Nanobody substitutions against a Haloarchaeobius HTH domain-containing protein

The target, an HTH domain-containing protein from Haloarchaeobius (possibly one domain of it): MAPTDSHPTDTRTAELWVRSHSPFGAAPERATVLDSLETLEEAGYFDDVAARLWGKRVGLSTMAARTEEGTEILDRVTDFRTWAERNDATIDQFFEKRMMDSQLVNESYLVQELPTLALAEYENGEVVHVAPCIIDGTLQTVEDRVATIEADAEGEIAQRELAPASVR

The starting binder, a nanobody of 118 residues: QVQLVEYGGGSVQAGGYLRLSCVASGSLSSDYAIGWYRQAPGKERELVASINYDGNAEYADSVKGRFTISRDNAKNTVYLQMNSLKPEDTAVYYCAAINELRNRVDYWGQGTQVTVSS

Computed backbone of the complex, before any changes:
């Protein structure tokens, strides 16, 4: 059976990736996004919400790429790019690759740059949306996507409560 | 749920050194930065050193070059090496777990007294 829509029996999860920042400096405002996602998890819209930290970049041929965290991050970015290609979305300007030079070993290597905030949504283990992205020339921020998810969740929850004694 | 316990406070003469430890019960996950705060009598509590989940350390100007923060994730322990101590470093030192996702301190230690006499 091929799924065509999200259904109540589907496993729906989200990952929020947040860049680490200095507690001595000004911090980006991101607590509202995490609060919204956790509320959706408590309401049963998401089966799981995970929040993760990442740095500014990961070297693709460095020891950092071989750590458990580095491997996981690079696997995620590969999945996000696959989703973008399949959906005619663009994420490249938020996930740039750059060449860097190491003066110590006289070699060049690629780095994967990472955004300050990213949201990935999954259904049954498959990526179904990534933010930020550009679709049809329109930027979809993480905040824009969360607002859309909240509206969808309100409609879905309301439908389930129309006749809880006889329909549920 | 994390409880933080500080060790290593005490009295020392100016120019001396102390090493504080902060041990977490439960997991000090990669989602938390650890900060050392201090509060001198009659003053506000201030952040003096922090270390994020990547291992990057930062310091207040007043302690830069004298204090070193380090993290041993396998032991759920963060250390503050305090060298070249001055009487103005006298304070209660608190370990804090800073929730980087929410930009707030979620857990405080009970504090350990550091006294630097001239």
């Amino acid at each position: 059976m091929a799924p065509t829509d999200s259904h109540p029996t589907d496993t729906r999860t989200a990952e929020l990736w947040v860049r680490s920042h200095s507690p001595f400096g000004a911090a980006p405002e991101r607590a509202t996004v995490l609060d919204s996602l956790e509320t959706l998890e408590e309401a049963g819209y998401f089966d799981d919400v995970a929040a993760r930290l990442w740095g500014k970049r990961v070297g693709l041929s460095t020891m950092a790429a071989r750590t458990e965290e580095g491997t996981e991050i690079l696997d995620r970015v590969t999945d996000f790019r696959t989703w973008a290609e399949r959906n005619d979305a663009t994420i490249d300007q938020f996930f740039e690759k750059r060449m860097m030079d190491s003066q110590l070993v006289n070699e060049s290597y690629l780095v994967q740059e990472l955004p300050t905030l990213a949201l990935a949504e999954y259904e049954n283990g498959e990526v179904v949306h990534v933010a930020p992205c550009i679709i049809d020339g329109t930027l979809q921020t993480v905040e824009d996507r969360v607002a859309t998810i909240e509206a969808d969740a309100e409609g879905e929850i309301a439908q389930r409560e129309l006749a809880p004694a006889s329909v549920r | 749920q994390v409880q933080l316990v500080e060790y290593g406070g005490g009295s020392v003469q100016a120019g001396g050194y102390l090493r504080l430890s902060c041990v977490a019960s439960g997991s000090l996950s990669s989602d938390y930065a650890i900060g050392w705060y201090r509060q001198a009598p009659g003053k506000e509590r201030e952040l003096v050193a922090s270390i994020n989940y990547d291992g990057n350390a930062e310091y207040a100007d007043s302690v830069k070059g004298r204090f070193t923060i380090s993290r041993d994730n396998a032991k759920n322990t963060v250390y503050l090496q305090m060298n070249s101590l001055k009487p103005e470093d006298t304070a209660v030192y608190y370990c804090a777990a800073i929730n980087e996702l929410r930009n707030r301190v979620d857990y405080w230690g009970q504090g350990t007294q550091v006294t630097v006499s001239s």

The target's site includes a loop carrying S20, H21, S22, P23 and F24, a largely nonpolar patch of strand residues V18, A51 and L53, and a helix bearing L34, D35 and E38. Numbering runs sequentially along each chain, without an antibody scheme. All structures and binding outcomes here are computed predictions, and none comes from an assay.

Each trial alters the current lead, initially the starting binder. Substitutions always refer to binder residues.

Trial 1. Problem: Does E58K, in CDR2, reduce the binder's hold on the target? Solution: Yes, the predicted hold is reduced. E58 hydrogen-bonds to target S22 and rests against S22 and F24. The variant cannot be placed reliably, but lysine reverses the charge and cannot accept a hydrogen bond, which may explain the loss.

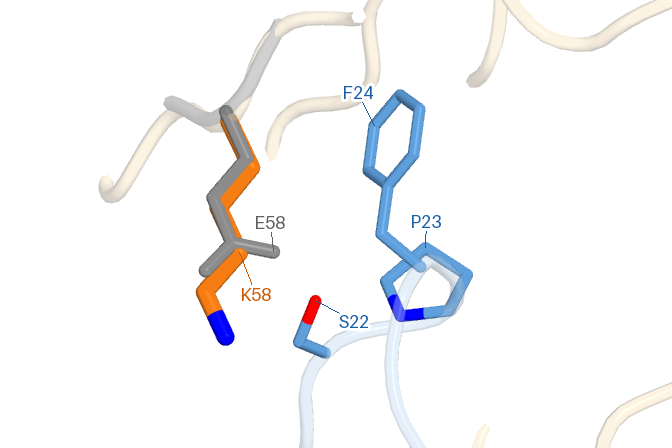
E58K laid onto the earlier pose near target S22, P23 and F24, with the old side chain gray, the new one orange and target residues blue. The close-ups each come from a single predicted structure, whose polar contacts are dashed; the discussion ignores those that don't recur across predictions.

Trial 2. Problem: How does E58L with R102M rank against the current lead? Solution: Below it in predicted binding. In CDR3, R102 lies against target L34 and forms salt bridges with D35 and E38. Methionine cannot make those bridges, nor can leucine keep E58's hydrogen bond. With no dependable pose, either could be responsible.

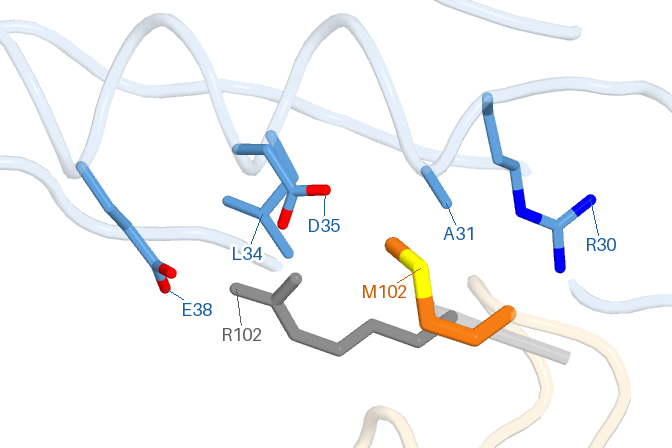
R102M laid onto the earlier pose near target L34, D35 and E38.

Trial 3. Problem: Is binding gained or reduced with S50K and L101N? Solution: Reduced, by prediction. S50 in CDR2 touches target P23, while L101 in CDR3 covers V18, A51 and L53. The variant's placement is uncertain. Lysine may crowd the proline, and asparagine may be too polar for the patch.

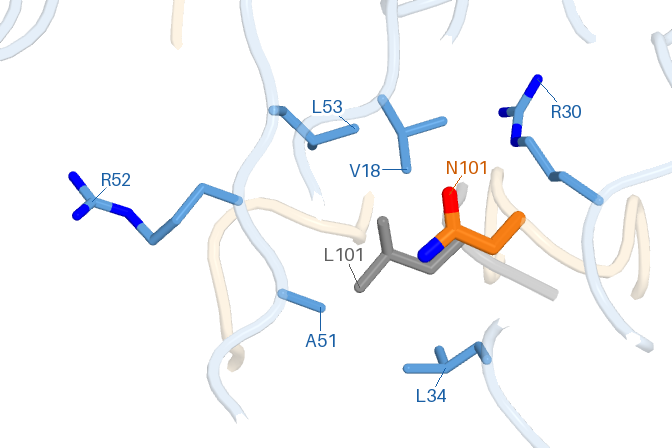
L101N laid onto the earlier pose near target V18, A51 and L53.

Trial 4. Problem: Do E58H and L101Y loosen the binder's hold? Solution: Yes, the modelled hold is weaker. Rings replace both the acid beside target S22 and the leucine beside V18. Either might fit poorly, though no trustworthy pose shows how.

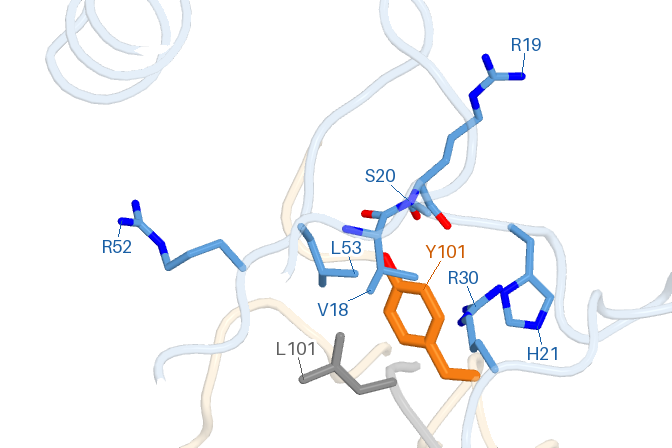
L101Y laid onto the earlier pose near target V18, S20, H21 and L53.

Trial 5. Problem: Where does S50D with L101V rank against the current lead? Solution: Below it in computed binding, with no reliable pose. Aspartate would put a charge beside nonpolar target P23, and valine may be too short to span V18, A51 and L53. Neither effect is isolated.

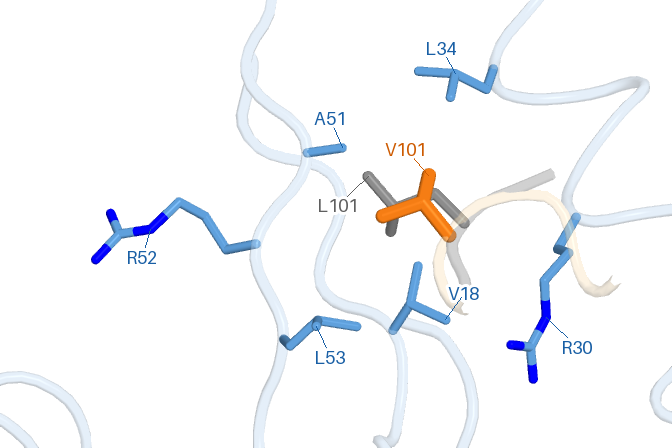
L101V near target V18, A51 and L53.

Trial 6. Problem: Is binding gained or reduced with D31N and E58K? Solution: Predicted binding is reduced, and the pose is unresolved. D31 in CDR1 only grazes target A51 and L53. Since E58K is unfavorable alone, this pair says little about removing D31's charge.

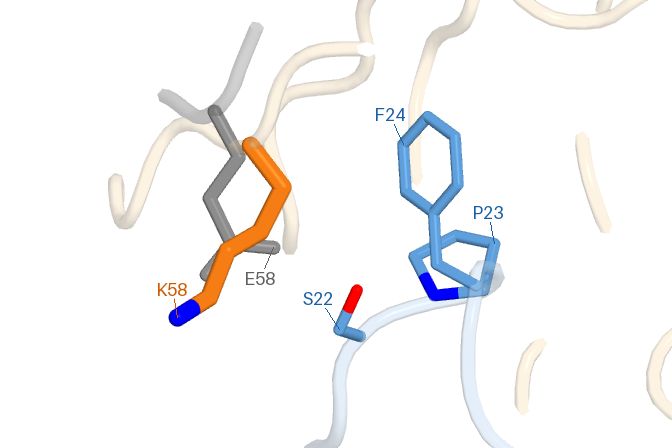
E58K near target S22, P23 and F24.

Trial 7. Problem: Do Y59W and R102K weaken the hold on the target? Solution: Yes, a weaker hold is predicted. Y59 in CDR2 just brushes target F24. Lysine keeps R102's charge but lacks its broad guanidinium group, perhaps needed to reach both D35 and E38. The bulkier tryptophan could equally be at fault, and no clear pose settles it.

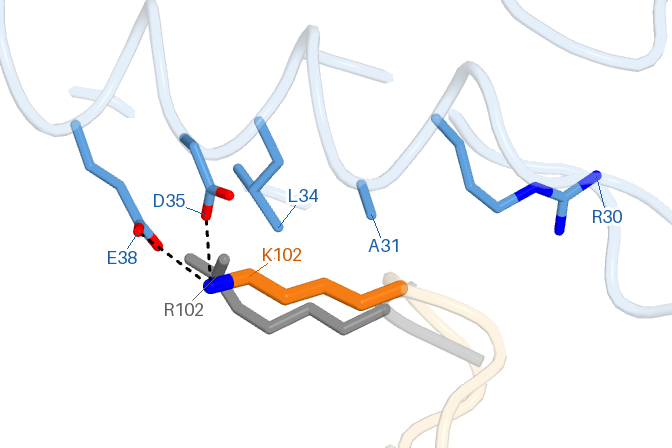
R102K near target L34, D35 and E38.

Trial 8. Problem: How does S50G with Y53N rank against the current lead? Solution: About level in predicted binding, so the lead stays. Binder Y53 in CDR2 lies against target S20, L53 and W54, whereas asparagine makes no lasting contact. Glycine only skims P23 and F24, and binder E100 gains packing against S20. The tyrosine's contacts appear dispensable, at least in this combination.

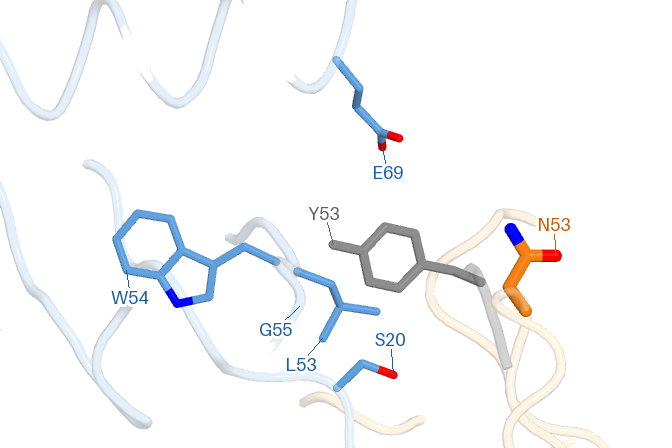
Y53N near target S20, L53 and W54.

Trial 9. Problem: Is binding gained or reduced with L101Q? Solution: Reduced, in the model. No secure pose emerges, but this substitution stands alone. A polar amide probably suits target V18, A51 and L53 less well than leucine's hydrocarbon does.

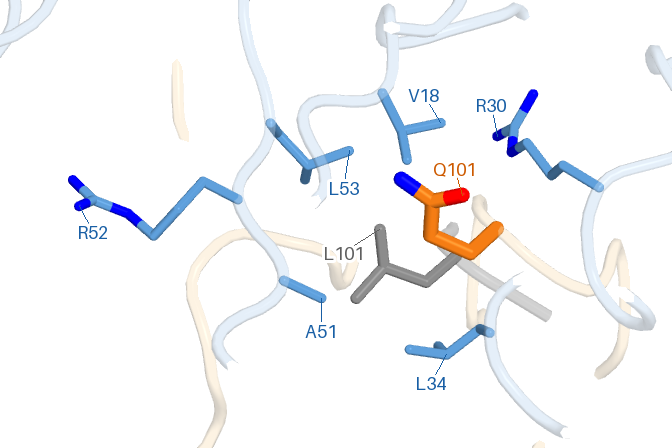
L101Q laid onto the earlier pose near target V18, A51 and L53.

Trial 10. Problem: Do L101Y and R102W reduce the binder's hold? Solution: Yes, the computed hold is reduced. Adjacent large rings may crowd this part of CDR3, and tryptophan cannot form salt bridges with target D35 and E38. The pose is too uncertain to separate these explanations.

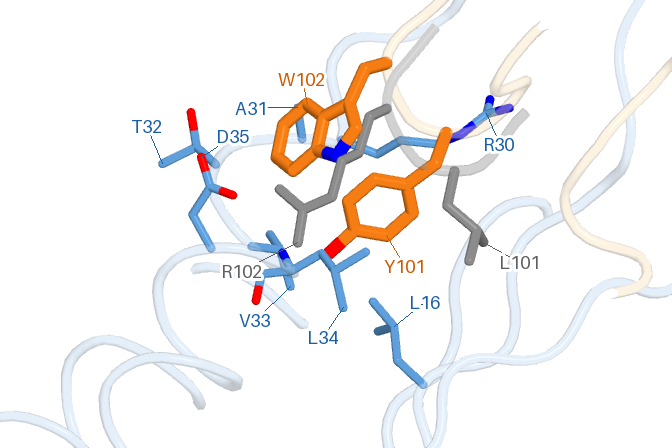
L101Y and R102W laid onto the earlier pose near target R30, A31, L34 and D35.

Trial 11. Problem: Where does D54N rank against the current lead? Solution: Roughly level in predicted binding, and it is not kept. D54 in CDR2 has only glancing contact with target S20 and G55, and asparagine has none that persists. The charge here seems to matter little.

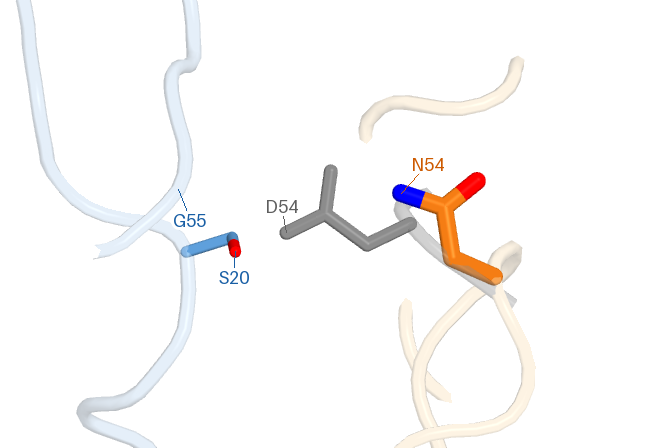
D54N near target S20 and G55.

Trial 12. Problem: Is binding gained or reduced with S50K and Y53W? Solution: It is predicted to fall, and the binder cannot be placed with confidence. Both side chains grow, one beside target P23 and the other beside S20, L53 and W54. Shrinking both was tolerated in trial 8, so crowding is plausible.

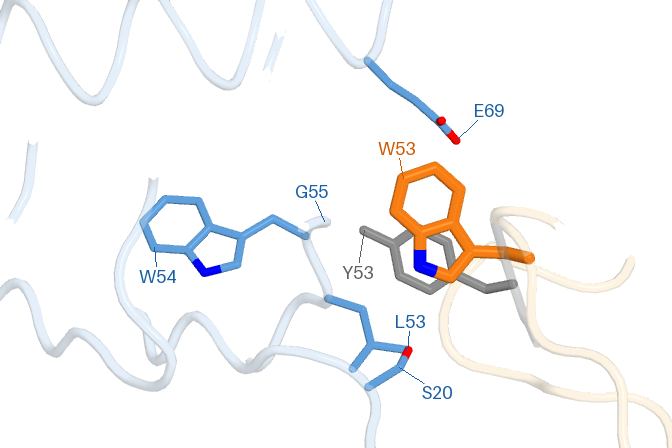
Y53W near target S20, L53 and W54.

Trial 13. Problem: Does L101I loosen the hold on the target? Solution: No, the predicted hold becomes firmer. Isoleucine keeps leucine's contacts with target V18, A51 and L53 and adds R52, while binder N103 settles against H21. With size and nonpolar character unchanged, the different branching probably fits the patch better. This variant becomes the current lead.

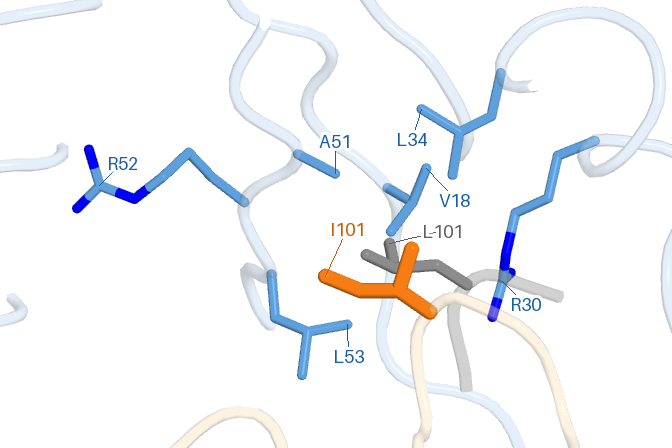
L101I near target V18, A51, R52 and L53.

Trial 14. Problem: How does D31N with D54G rank against the current lead? Solution: Above it in modelled binding, and both are carried forward. Like D31 in the lead, N31 rests on target L53, but it adds a hydrogen bond to the A51 backbone, perhaps because an amide can donate one. Position 54 stays without steady contact. Binder I101 gains target L34, while binder N103 loses its hydrogen bond and packing with H21. The new bond is a plausible cause, though neither substitution is tested alone.

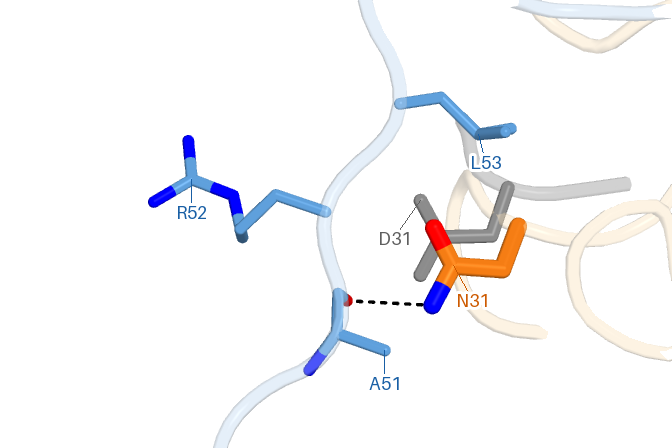
D31N near target A51, R52 and L53.

Trial 15. Problem: Is binding gained or reduced with E58F and I101M? Solution: Greatly reduced, by prediction. F58 lies against target H21, P23 and F24 but gives up the hydrogen bond to S22. M101 keeps V18, A51, R52 and L53, yet loses L34 and a backbone hydrogen bond to target R30. These losses apparently outweigh the hydrogen bonds that binder N52 and E100 gain to S20, though the cost cannot be divided between the substitutions.

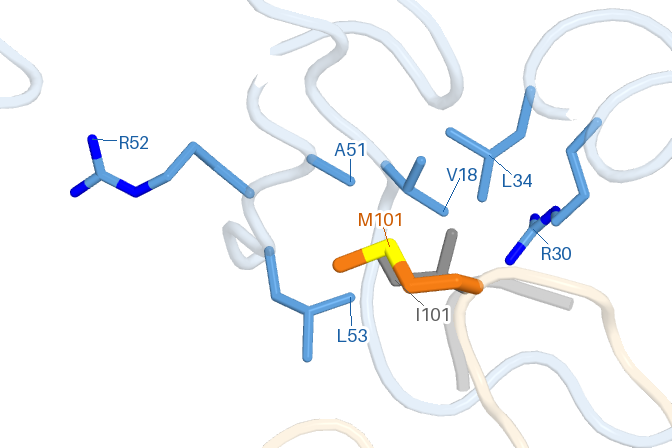
I101M near target V18, R30, L34 and L53.

Trial 16. Problem: Do S30R and E58D reduce the binder's hold? Solution: No, the hold is predicted to tighten. S30 in CDR1 scarcely reaches target L53, whereas arginine forms a salt bridge with target E72, despite sitting near the like-charged R52. The shorter D58 preserves the S22 hydrogen bond and the packing on S22 and F24. Binder S50 gains packing on P23, and binder E100 and N103 gain hydrogen bonds to S20 and H21 respectively, while I101 loses R52. The bridge and a closer fit to the loop may both contribute. The pair joins the current lead.

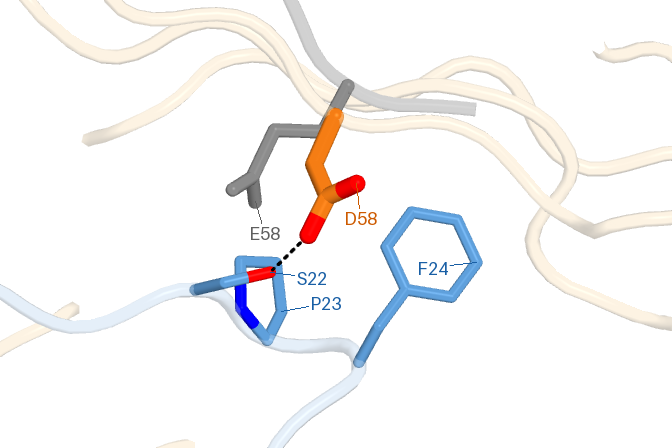
E58D near target S22, P23 and F24.

Trial 17. Problem: Where does Y59A with I101H rank against the current lead? Solution: Far below it in predicted binding, with no credible pose. Histidine puts a polar ring where I101 meets target L34, A51 and L53, a likely mismatch. Y59 hardly touches F24, but removing its ring could also unsettle CDR2.

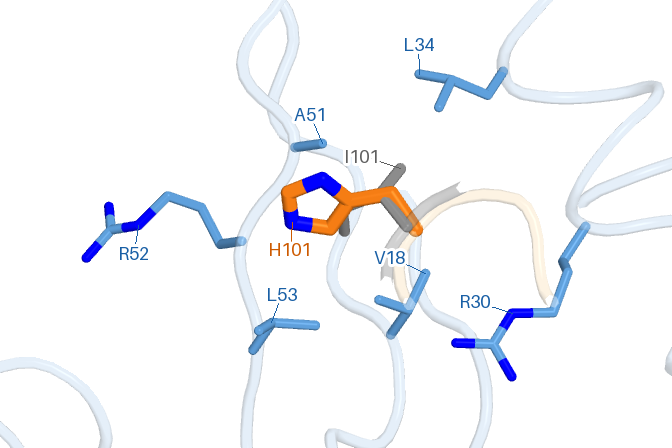
I101H near target L34, A51 and L53.

The best design overall comes from trial 16 and carries S30R, D31N, D54G, E58D and L101I. Its predicted binding is far better than the starting binder's, and its modelled interface is moderately confident.

The final sequence: QVQLVEYGGGSVQAGGYLRLSCVASGSLSRNYAIGWYRQAPGKERELVASINYGGNADYADSVKGRFTISRDNAKNTVYLQMNSLKPEDTAVYYCAAINEIRNRVDYWGQGTQVTVSS

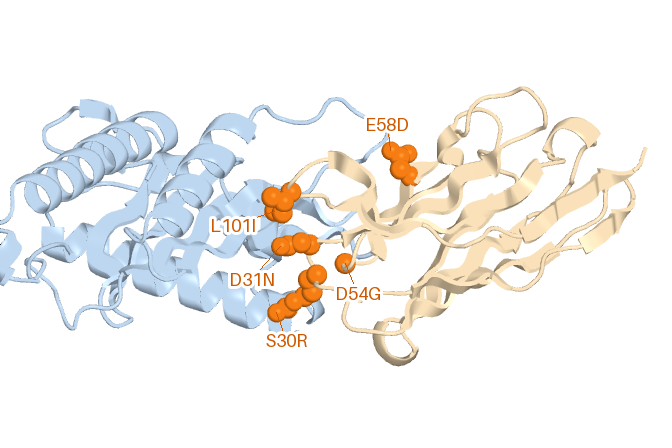
The whole final complex, with the target pale blue, the binder pale orange and side chains that differ from the start as orange spheres.

So what does this target want? The predictions favor a branched, nonpolar side chain at binder position 101, preferably isoleucine, against target L34, A51 and L53. They favor an acid at 58 to hydrogen-bond with S22, and arginine at 102 to pair with D35 and E38, although 102 is never varied alone. Arginine at 30, reaching E72, and asparagine at 31, bonding to the A51 backbone, each belong to a favored pair.

Around these, binder L47, S50, A60 and I98 cover target P23 and F24, binder N52 and E100 hydrogen-bond to S20, and binder N103 bonds to H21. Position 54 appears tolerant, and 53 can shrink alongside a smaller residue at 50.

The predictions argue most directly against lysine at 58 and glutamine at 101. Paired substitutions also suggest avoiding other nonacidic residues at 58, a charge at 50, any loss of arginine at 102, and polar, aromatic, shorter or unbranched side chains at 101.